# Minibinder design against a phage tail terminator protein

A phenylalanine on a strand of the target, a phage tail terminator protein from Bacillota, anchors this site, with the end of a helix and several loops nearby. A script edited a 73-residue minibinder against it, and each round was compared with the best design so far, the incumbent. All structures and outcomes here came from computational prediction, and real binding may differ.

Target sequence: MLLDDVFEWIKSLDIQFDNYYIGVLDSKKQKSLGVYNLKRAALPIIALGGLKNTSYNIKRISLLIHWNKASDESESKAIELFEILMKAKPKKIGIYDINFIGMLTNGPVDVGRDDNGICEYVIEFEIYYKKQGG

Starting binder: QEFRLSDFIGLSYDDQVEAIKKLGAKGFLRVLKQIKNKEDRRLFFRQLYFFVKDEDPEAVRVLLRIWRRSFRN

Co-folded model of the target and the binder:
Amino acid sequence: MLLDDVFEWIKSLDIQFDNYYIGVLDSKKQKSLGVYNLKRAALPIIALGGLKNTSYNIKRISLLIHWNKASDESESKAIELFEILMKAKPKKIGIYDINFIGMLTNGPVDVGRDDNGICEYVIEFEIYYKKQGG
Amino acid sequence: QEFRLSDFIGLSYDDQVEAIKKLGAKGFLRVLKQIKNKEDRRLFFRQLYFFVKDEDPEAVRVLLRIWRRSFRN
């Protein structure tokens, strides 16, 4: 599963951002969402004793919400996205059948303001999808 | 018969709901306990609850019974 597959799925959700990015975000633009591979060193919470013996693969994602200078508006937007993801049950993302989506945090994570004073939140999650060609 | 957590995650959404109901509170708690870290287990359980809460009242009742016995304290 590619980041581009995840990015297209994220764009299909019932939530609006002004700007969407993969891997590189223009920090000068407000109301933005960045989609990244999760770089956390820790194994997935559901590292189920040998992923090689499973019928599924895992795609690990980090979302960066880069909203505006108003902390309450930025937090509200991050919570809105988190709740949509908590309830999301896509049958497919790209060509892949989805088995489970697991949030890695208890909510959006406040990571402070960037150099432009724009509030930022991080949401981390995993997509469990069926192996192709079995 | 040991039903693995990886077998559960390998099911479709609908089959996961049916597995929760068929296993019941005691059976599904045994699957959840395969996650050894207590905080990881709690996070997975909460995600699963939100996943099924609008789908099937019987599956929700199974999860709530587990929650009252294992996670509430």
């Amino acid at each position: 599963m590619l980041l581009d597959d995840v990015f297209e799925w994220i764009k299909s959700l019932d939530i609006q951002f002004d700007n969407y990015y993969i891997g590189v975000l223009d920090s000068k633009k407000q109301k933005s969402l960045g989609v990244y591979n999760l770089k956390r060193a820790a194994l997935p919470i559901i590292a189920l004793g040998g992923l090689k013996n499973t019928s599924y693969n895992i795609k690990r994602i980090s979302l960066l919400i880069h909203w505006n200078k108003a902390s309450d508006e930025s937090e509200s937007k991050a919570i809105e996205l988190f709740e949509i993801l908590m309830k999301a049950k896509p049958k497919k993302i790209g060509i892949y059948d989805i088995n489970f989506i697991g949030m890695l945090t208890n909510g959006p994570v406040d990571v402070g303001r960037d150099d432009n004073g724009i509030c930022e939140y991080v949401i981390e999650f995993e997509i469990y999808y069926k192996k192709q060609g079995g | 018969q040991e039903f693995r957590l990886s077998d559960f995650i390998g099911l479709s959404y609908d089959d996961q709901v049916e597995a929760i109901k068929k296993l019941g509170a005691k059976g599904f708690l045994r699957v959840l306990k395969q996650i050894k870290n207590k905080e990881d287990r709690r996070l997975f359980f909460r995600q699963l609850y939100f996943f099924v809460k609008d789908e099937d009242p019987e599956a929700v009742r199974v999860l709530l019974r587990i929650w009252r016995r294992s996670f509430r304290n």

Initially, binder helices 1 and 2 lay against target Ile46, Tyr56 and Asn99, while helix 4 covered target Met86, Lys89 and the anchoring Phe100.

## 1. N37R/F50W

With N37R/F50W, the modelled interaction got stronger. Binder Phe50, in helix 4, had rested against target Met86, and the broader tryptophan reached Lys87 as well. Binder loop position 37 made no lasting contact as either residue. The added packing was a plausible cause, although neither edit was tested alone. This variant became the incumbent.

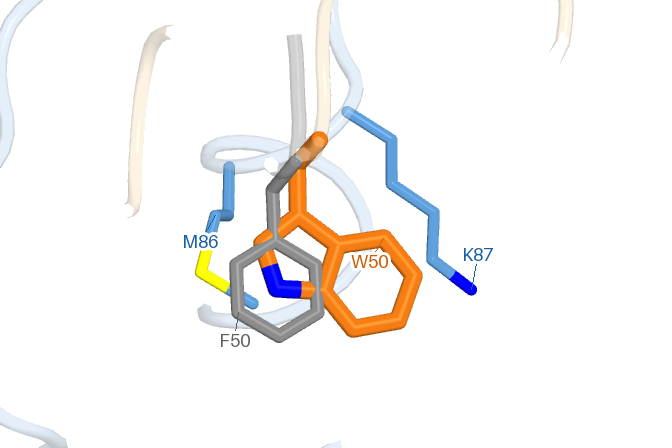
F50W beside target Met86 and Lys87, with the old side chain gray, the new one orange and target residues blue. Only one of the repeated predictions is pictured each time, with dashes for its possible hydrogen bonds; the text follows the consensus of the predictions, so the two can differ.

## 2. Y13I/Q47F

Y13I/Q47F was computed to be highly unfavorable and was dropped. Binder Tyr13, in helix 2, had lain against target Lys89 and Asn99 and hydrogen-bonded to the Pro90 backbone. Binder Gln47, in helix 4, had bonded to the backbone of target Met86, Ile101 and Met103. Neither new side chain could form such bonds, which may be why no reliable complex was predicted.

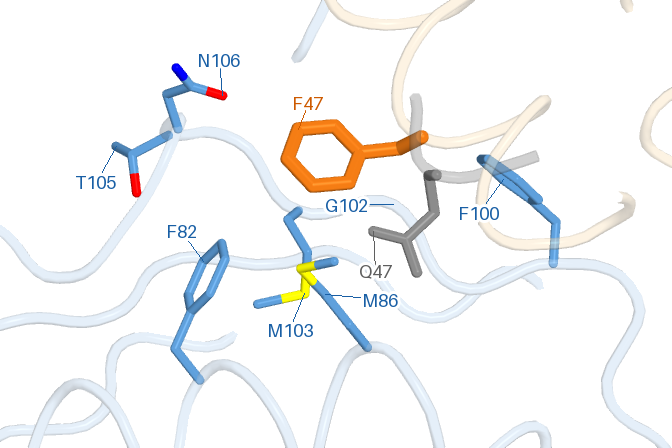
Q47F among target Met86, Phe100, Gly102 and Met103.

## 3. Y13L/Q16F

The modelled interaction got much weaker with Y13L/Q16F, so the incumbent stayed. These helix 2 edits removed the binder's Tyr13 hydroxyl and Gln16 amide, which had bonded to the backbone of target Pro90 and Asn99 respectively. The variant could not be placed with confidence, suggesting that hydrophobic bulk was a poor substitute along this exposed backbone.

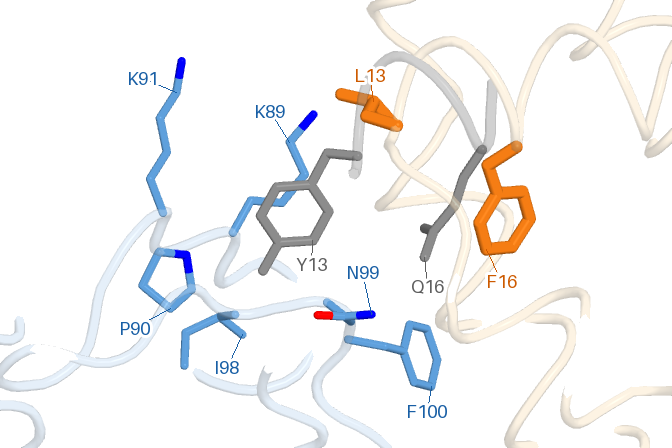
Y13L and Q16F near target Lys89, Pro90 and Asn99.

## 4. L11Y/Q47E

L11Y/Q47E proved strongly unfavorable in the model and was discarded. Binder Leu11, in a loop, had made a backbone hydrogen bond with target Asn99. At binder position 47, glutamate kept glutamine's shape but could not donate hydrogen bonds, and its charge may have repelled the target's backbone carbonyls. No dependable binding geometry emerged.

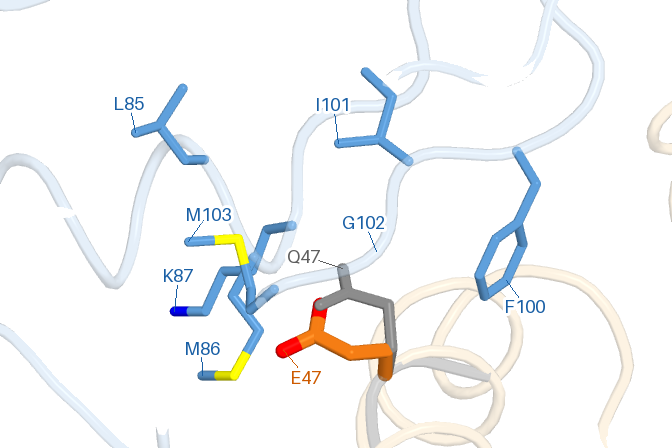
Q47E, laid onto the earlier design's pose, near target Met86, Ile101 and Met103.

## 5. G10Y/F51D

After G10Y/F51D, the modelled interaction was far weaker, and both edits were set aside. Binder Gly10, at the end of helix 1, had shared a backbone hydrogen bond with target Asn99, and binder Phe51, in helix 4, had leaned on target Lys89. The variant's placement was uncertain. Crowding at the former glycine or a partly buried aspartate could have been responsible.

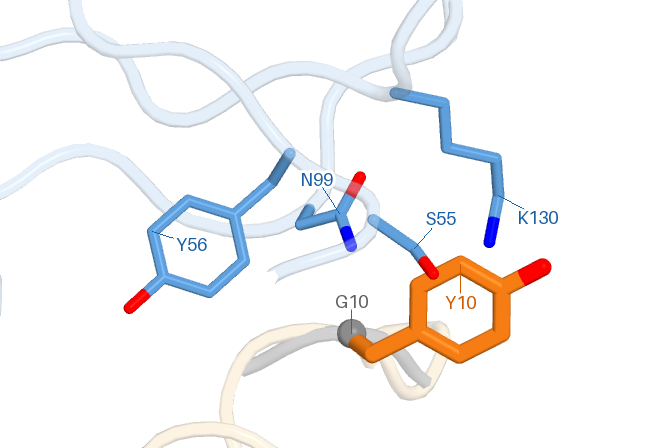
G10Y near target Ser55, Tyr56 and Asn99.

## 6. L5Y/Y13F

L5Y/Y13F weakened the modelled interaction and was not kept. Binder position 5, in helix 1, still touched target Ile46. Binder Phe13, lacking the hydroxyl, lost the bond to target Pro90 and only grazed Lys89 and Asn99. Binder Gly10 and Leu11 lost their bonds to Asn99, and Ile9 left target Ile46, outweighing, apparently, new packing of binder Phe51 on target Phe100.

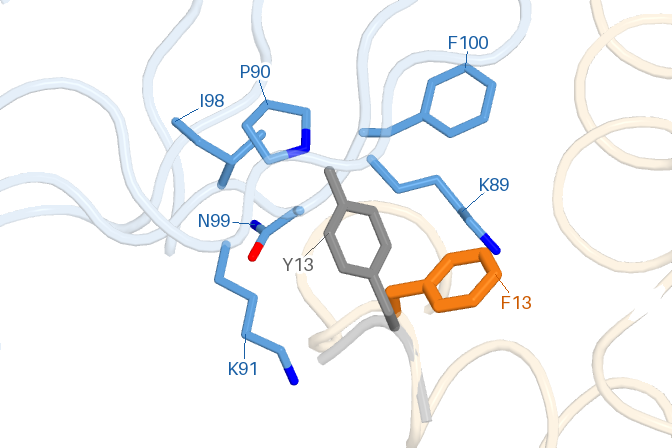
Y13F near target Lys89, Pro90 and Asn99.

## 7. L5F/Y13K

The pair L5F/Y13K was computed to be unfavorable, leaving the incumbent in place. Binder Phe5 met target Ile46 as leucine had, but binder Lys13 merely brushed target Lys89, a like charge, and made no bond to Pro90. Binder Ser6 left target Tyr56, and the Gly10 and Leu11 bonds to target Asn99 disappeared. A flexible donor seemed unable to replace tyrosine's ring and hydroxyl.

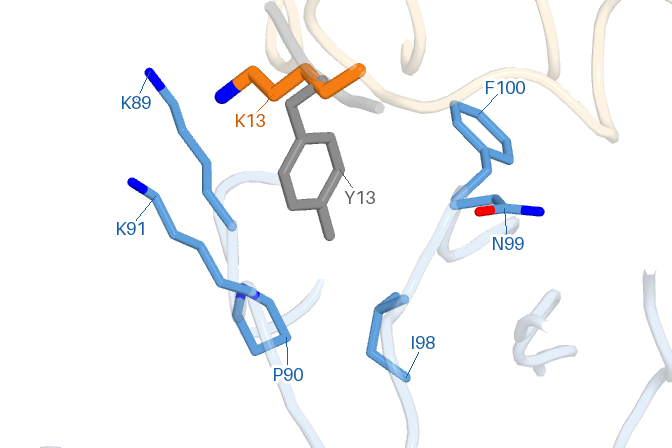
Y13K near target Lys89, Pro90 and Asn99.

## 8. I35F/F44L

With I35F/F44L, the modelled interaction got weaker, and the variant was dropped. Binder loop residue 35 extended its contact from target Ile45 to target Ile46 and Leu48, while binder Leu44, in helix 4, stayed on target Phe100. Packing grew elsewhere too, but hydrogen bonds from binder Ile9 to target Asn99 and binder Gln47 to target Met86 were lost. The extra packing apparently did not compensate.

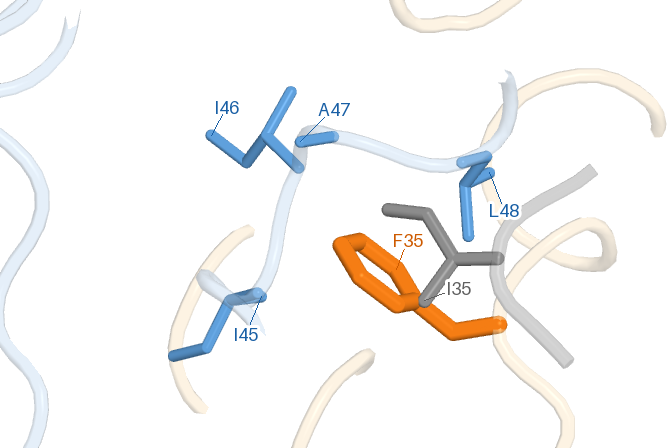
I35F beside target Ile45, Ile46 and Leu48.

## 9. L5Y/L11V

L5Y/L11V came out as unfavorable in the model and went no further. Binder Tyr5 stayed on target Ile46 and added a hydrogen bond to Tyr128. However, binder Val11 and Gly10 no longer bonded to target Asn99, binder Ile9 left Ile46, and binder Arg46 lost the target Asn106 backbone. The new bond may have come at the cost of unsettling its surroundings.

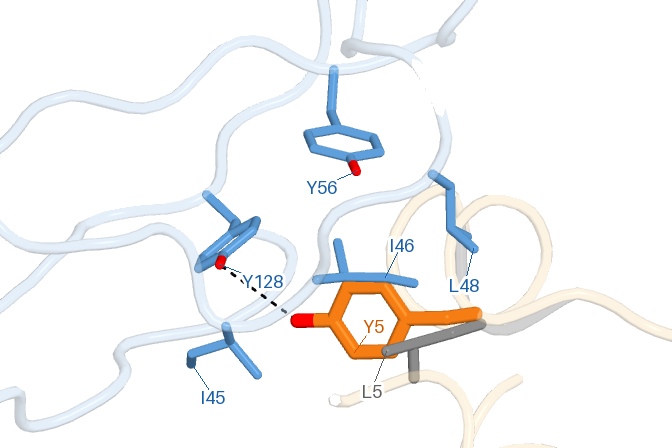
L5Y near target Ile46, Tyr56 and Tyr128.

## 10. Q34M/L48F

The modelled interaction got much weaker with Q34M/L48F, and neither edit was retained. Binder Gln34, in helix 3, had only skimmed target Leu48, and binder Leu48, in helix 4, had lightly touched target Phe100. Such marginal contacts did not explain why the variant had no trustworthy placement.

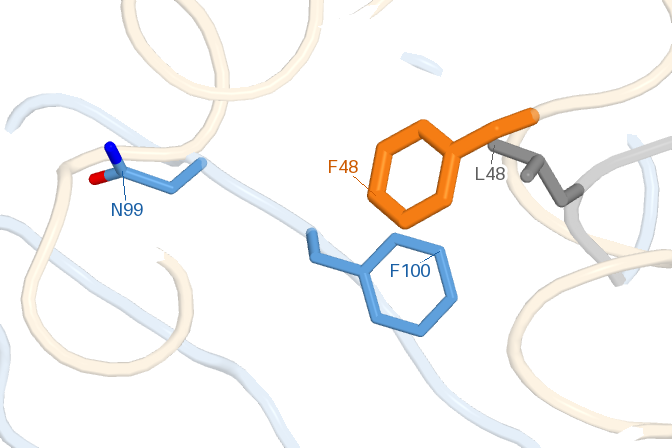
L48F, laid onto the earlier design's pose, near target Asn99 and Phe100.

## 11. L5K/Q16N

L5K/Q16N was computed to be very unfavorable and was rejected. Lysine brought a charge where binder Leu5 had met the hydrophobic target Ile46. Asparagine kept the amide of binder Gln16 but was shorter, perhaps too short for the target Asn99 backbone. Either could account for the uncertain docking.

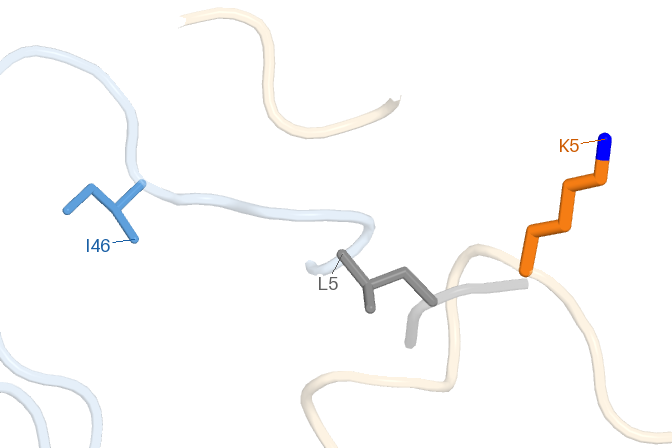
L5K beside target Ile46.

## 12. I9L/Q47K

The modelled interaction got stronger with I9L/Q47K. In helix 1, binder Leu9 kept isoleucine's packing on target Tyr56, Phe100 and Tyr128 and its backbone bond with Asn99, but left Ile46. Binder Lys47 still lay along target Met86, Phe100 and Ile101, and now bonded to the backbone of Leu85, Met86 and Ala88, giving up Ile101 and Met103 as bonding partners.

Free carbonyls at the end of a helix suit a positive donor, so lysine plausibly capped the target's helix, though its effect was not isolated. Binder Gly10 and Leu11 lost their bonds to target Asn99, and binder Arg46 its bond to the target Asn106 backbone, so those were evidently dispensable here. This variant became the incumbent.

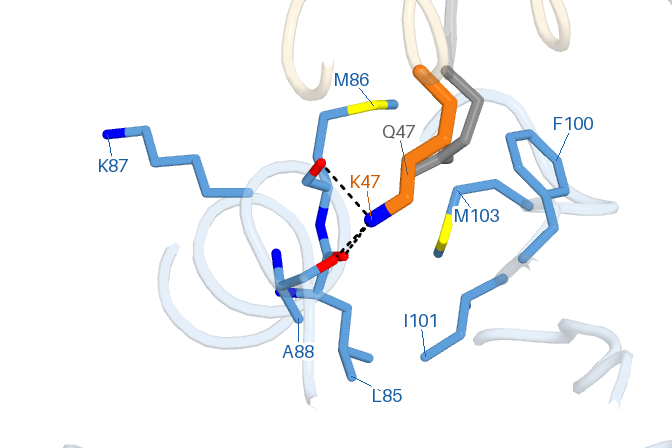
Q47K beside target Leu85, Met86, Ala88 and Phe100.

## 13. L43F/E55D

L43F/E55D made the modelled interaction far weaker and was abandoned. In helix 4, binder Leu43 had fitted against target Met103 through Asn106, and binder Glu55 had formed a salt bridge with target Lys89. The ring may have been too bulky, or the aspartate too short, but no reliable structure emerged to tell which.

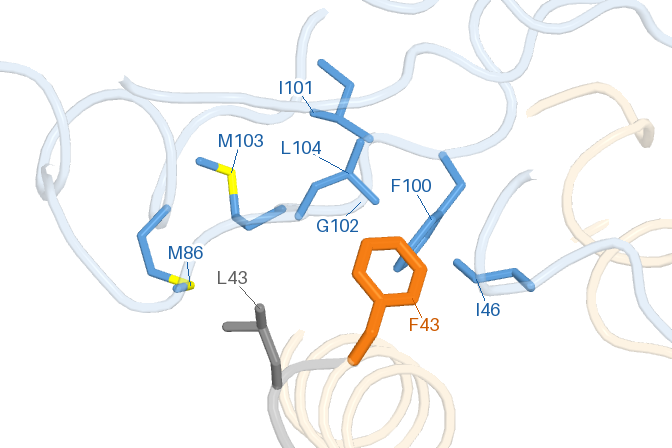
L43F, laid onto the earlier design's pose, near target Gly102, Met103 and Leu104.

## 14. Y13P/Q16Y

Y13P/Q16Y was strongly unfavorable by computation, so the incumbent stood. Binder Pro13 made only glancing contact with target Ile98 and Asn99, losing tyrosine's packing and its bond to Pro90. Binder Tyr16 reached target Phe100 but gave up the Asn99 backbone bond. Proline may also have distorted helix 2.

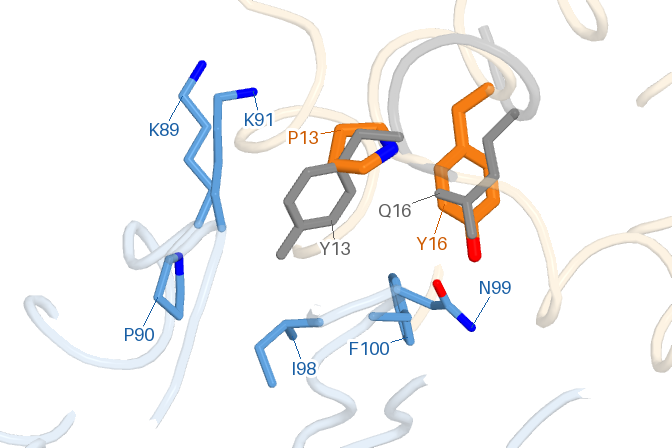
Y13P and Q16Y near target Pro90, Ile98, Asn99 and Phe100.

## 15. L43A/F51M

Under L43A/F51M the modelled interaction got weaker, and the edits were not kept. Binder Ala43 hardly reached target Met103, probably leaving a gap where leucine had packed. Binder position 51 shifted from target Lys89 to Phe100. Binder Tyr13 lost its bond to target Pro90, although it gained contact with Phe100, as binder Trp50 did with target Glu83.

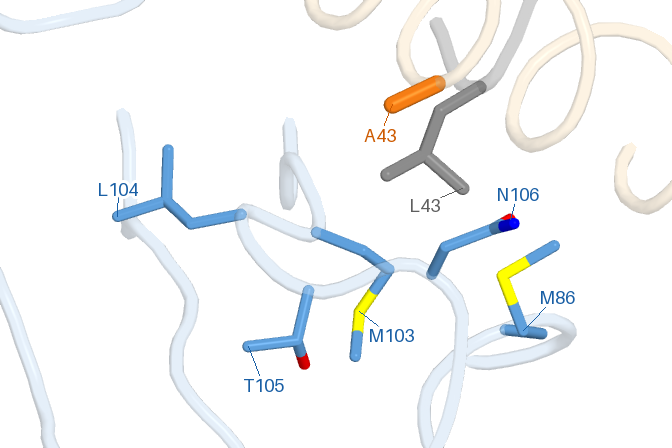
L43A near target Met103, Leu104, Thr105 and Asn106.

## 16. F44K/K47L

F44K/K47L was computed to be highly unfavorable and was discarded. It put a charge where binder Phe44 had touched target Phe100, and removed the binder Lys47 amine that had bonded to the target's helix end. Both changes appeared chemically mismatched, and the complex could not be modelled with confidence.

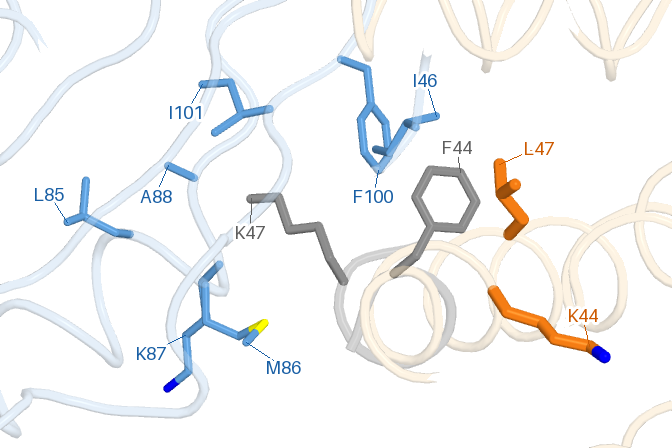
K47L and F44K, laid onto the earlier design's pose, near target Met86, Ala88 and Phe100.

## 17. S6W/K47F

With S6W/K47F, the modelled interaction got much weaker, and the incumbent remained. Binder Ser6, in helix 1, had made a backbone hydrogen bond with target Asn53, and tryptophan added considerable bulk there. As in round 2, a design with phenylalanine at binder position 47 found no convincing placement, consistent with a need for a donor.

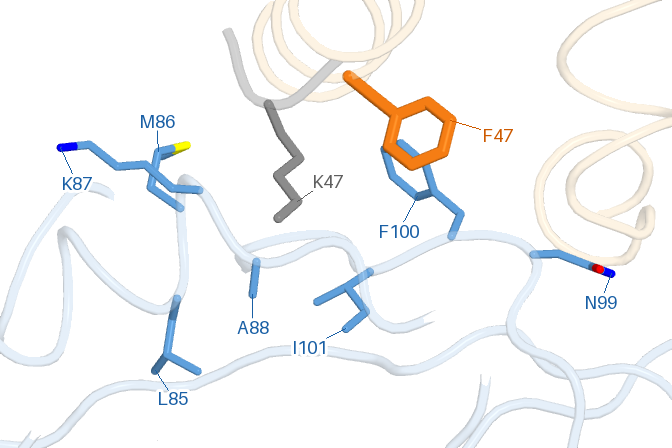
K47F, laid onto the earlier design's pose, near target Leu85, Met86, Ala88 and Phe100.

## 18. L43G/R46I

The model found L43G/R46I unfavorable, and it was dropped. Binder Gly43 made no lasting contact with the target's Met103 to Asn106 stretch. At binder position 46, also in helix 4, isoleucine lost arginine's hydrogen bond to target Asn106 and scarcely touched Met86. Both edits probably loosened this edge of the interface.

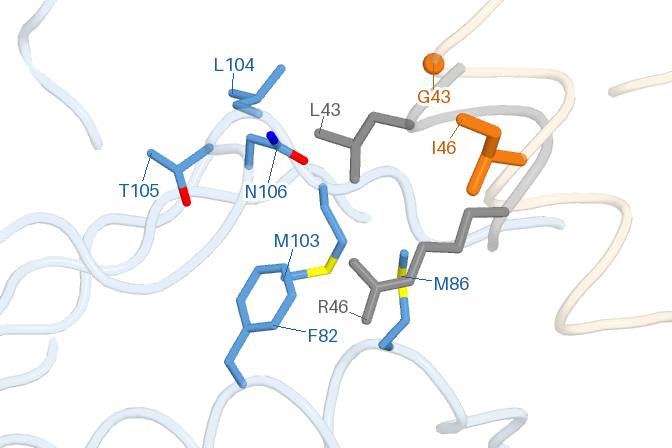
L43G and R46I near target Met86, Met103 and Asn106.

## 19. E2P/F51N

With E2P/F51N, the modelled interaction got much stronger. Binder loop position 2 had no lasting target contact before or after. Binder Asn51 kept phenylalanine's packing on target Lys89 and added a backbone hydrogen bond with it. Binder Ile35 and Leu48 gained packing on target Ile45 and Phe100 respectively, while binder Lys47 lost its bond to target Leu85.

A small, neutral, polar residue may have let helix 4 settle closer, and proline may have stiffened the binder's N-terminus, but their contributions were not separated. Both edits were kept.

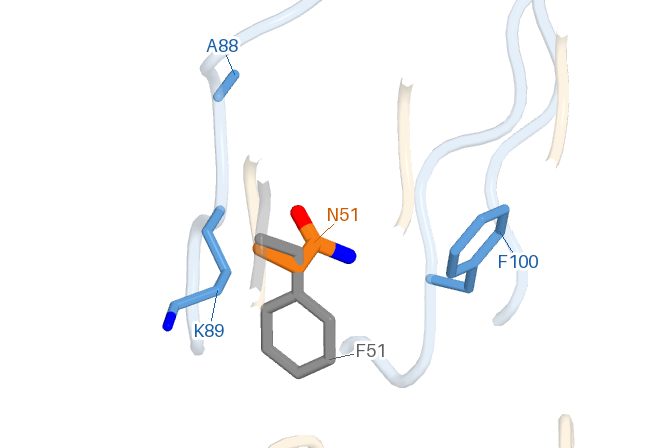
F51N near target Ala88, Lys89 and Phe100.

## The resulting design

The round 19 design, carrying E2P/I9L/N37R/Q47K/F50W/F51N, was the best overall. Its modelled interaction was much stronger than that of the starting binder, and its interface was predicted with confidence.

Final binder: QPFRLSDFLGLSYDDQVEAIKKLGAKGFLRVLKQIKRKEDRRLFFRKLYWNVKDEDPEAVRVLLRIWRRSFRN

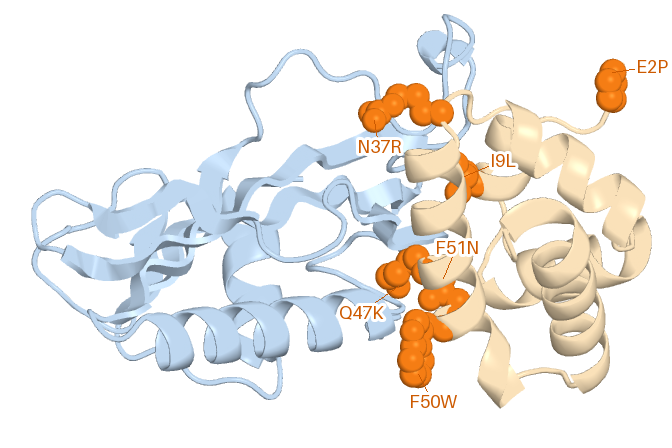
The whole final complex, with the target pale blue, the binder pale orange and side chains that differ from the start as orange spheres.

## What the target wants from a binder

The predictions favored hydrophobic cover for target Ile45, Ile46, Tyr56, Phe100 and Tyr128, supplied by binder Leu5, Leu9, Ile35, Phe44 and Leu48. They also favored a medium-sized aliphatic residue at binder position 43, against target Met103 to Asn106, and tryptophan at 50, over target Met86 and Lys87.

Around that core, they favored hydrogen bonds to exposed target backbone: binder Tyr13 to Pro90, Gln16 to Asn99, and a long donor at 47, with lysine reaching Met86 and Ala88. Binder Arg46 bonded to target Asn106, while binder Asn51 and Glu55 engaged target Lys89.

The predictions argued against replacing binder Tyr13 or Gln16, placing hydrophobic or acidic residues at 47, shrinking or enlarging Leu43, and putting charges at 5 or 44. Added packing did not help when backbone-directed bonds were lost with it. Because every edit came in a pair, these preferences for single positions remain inferences.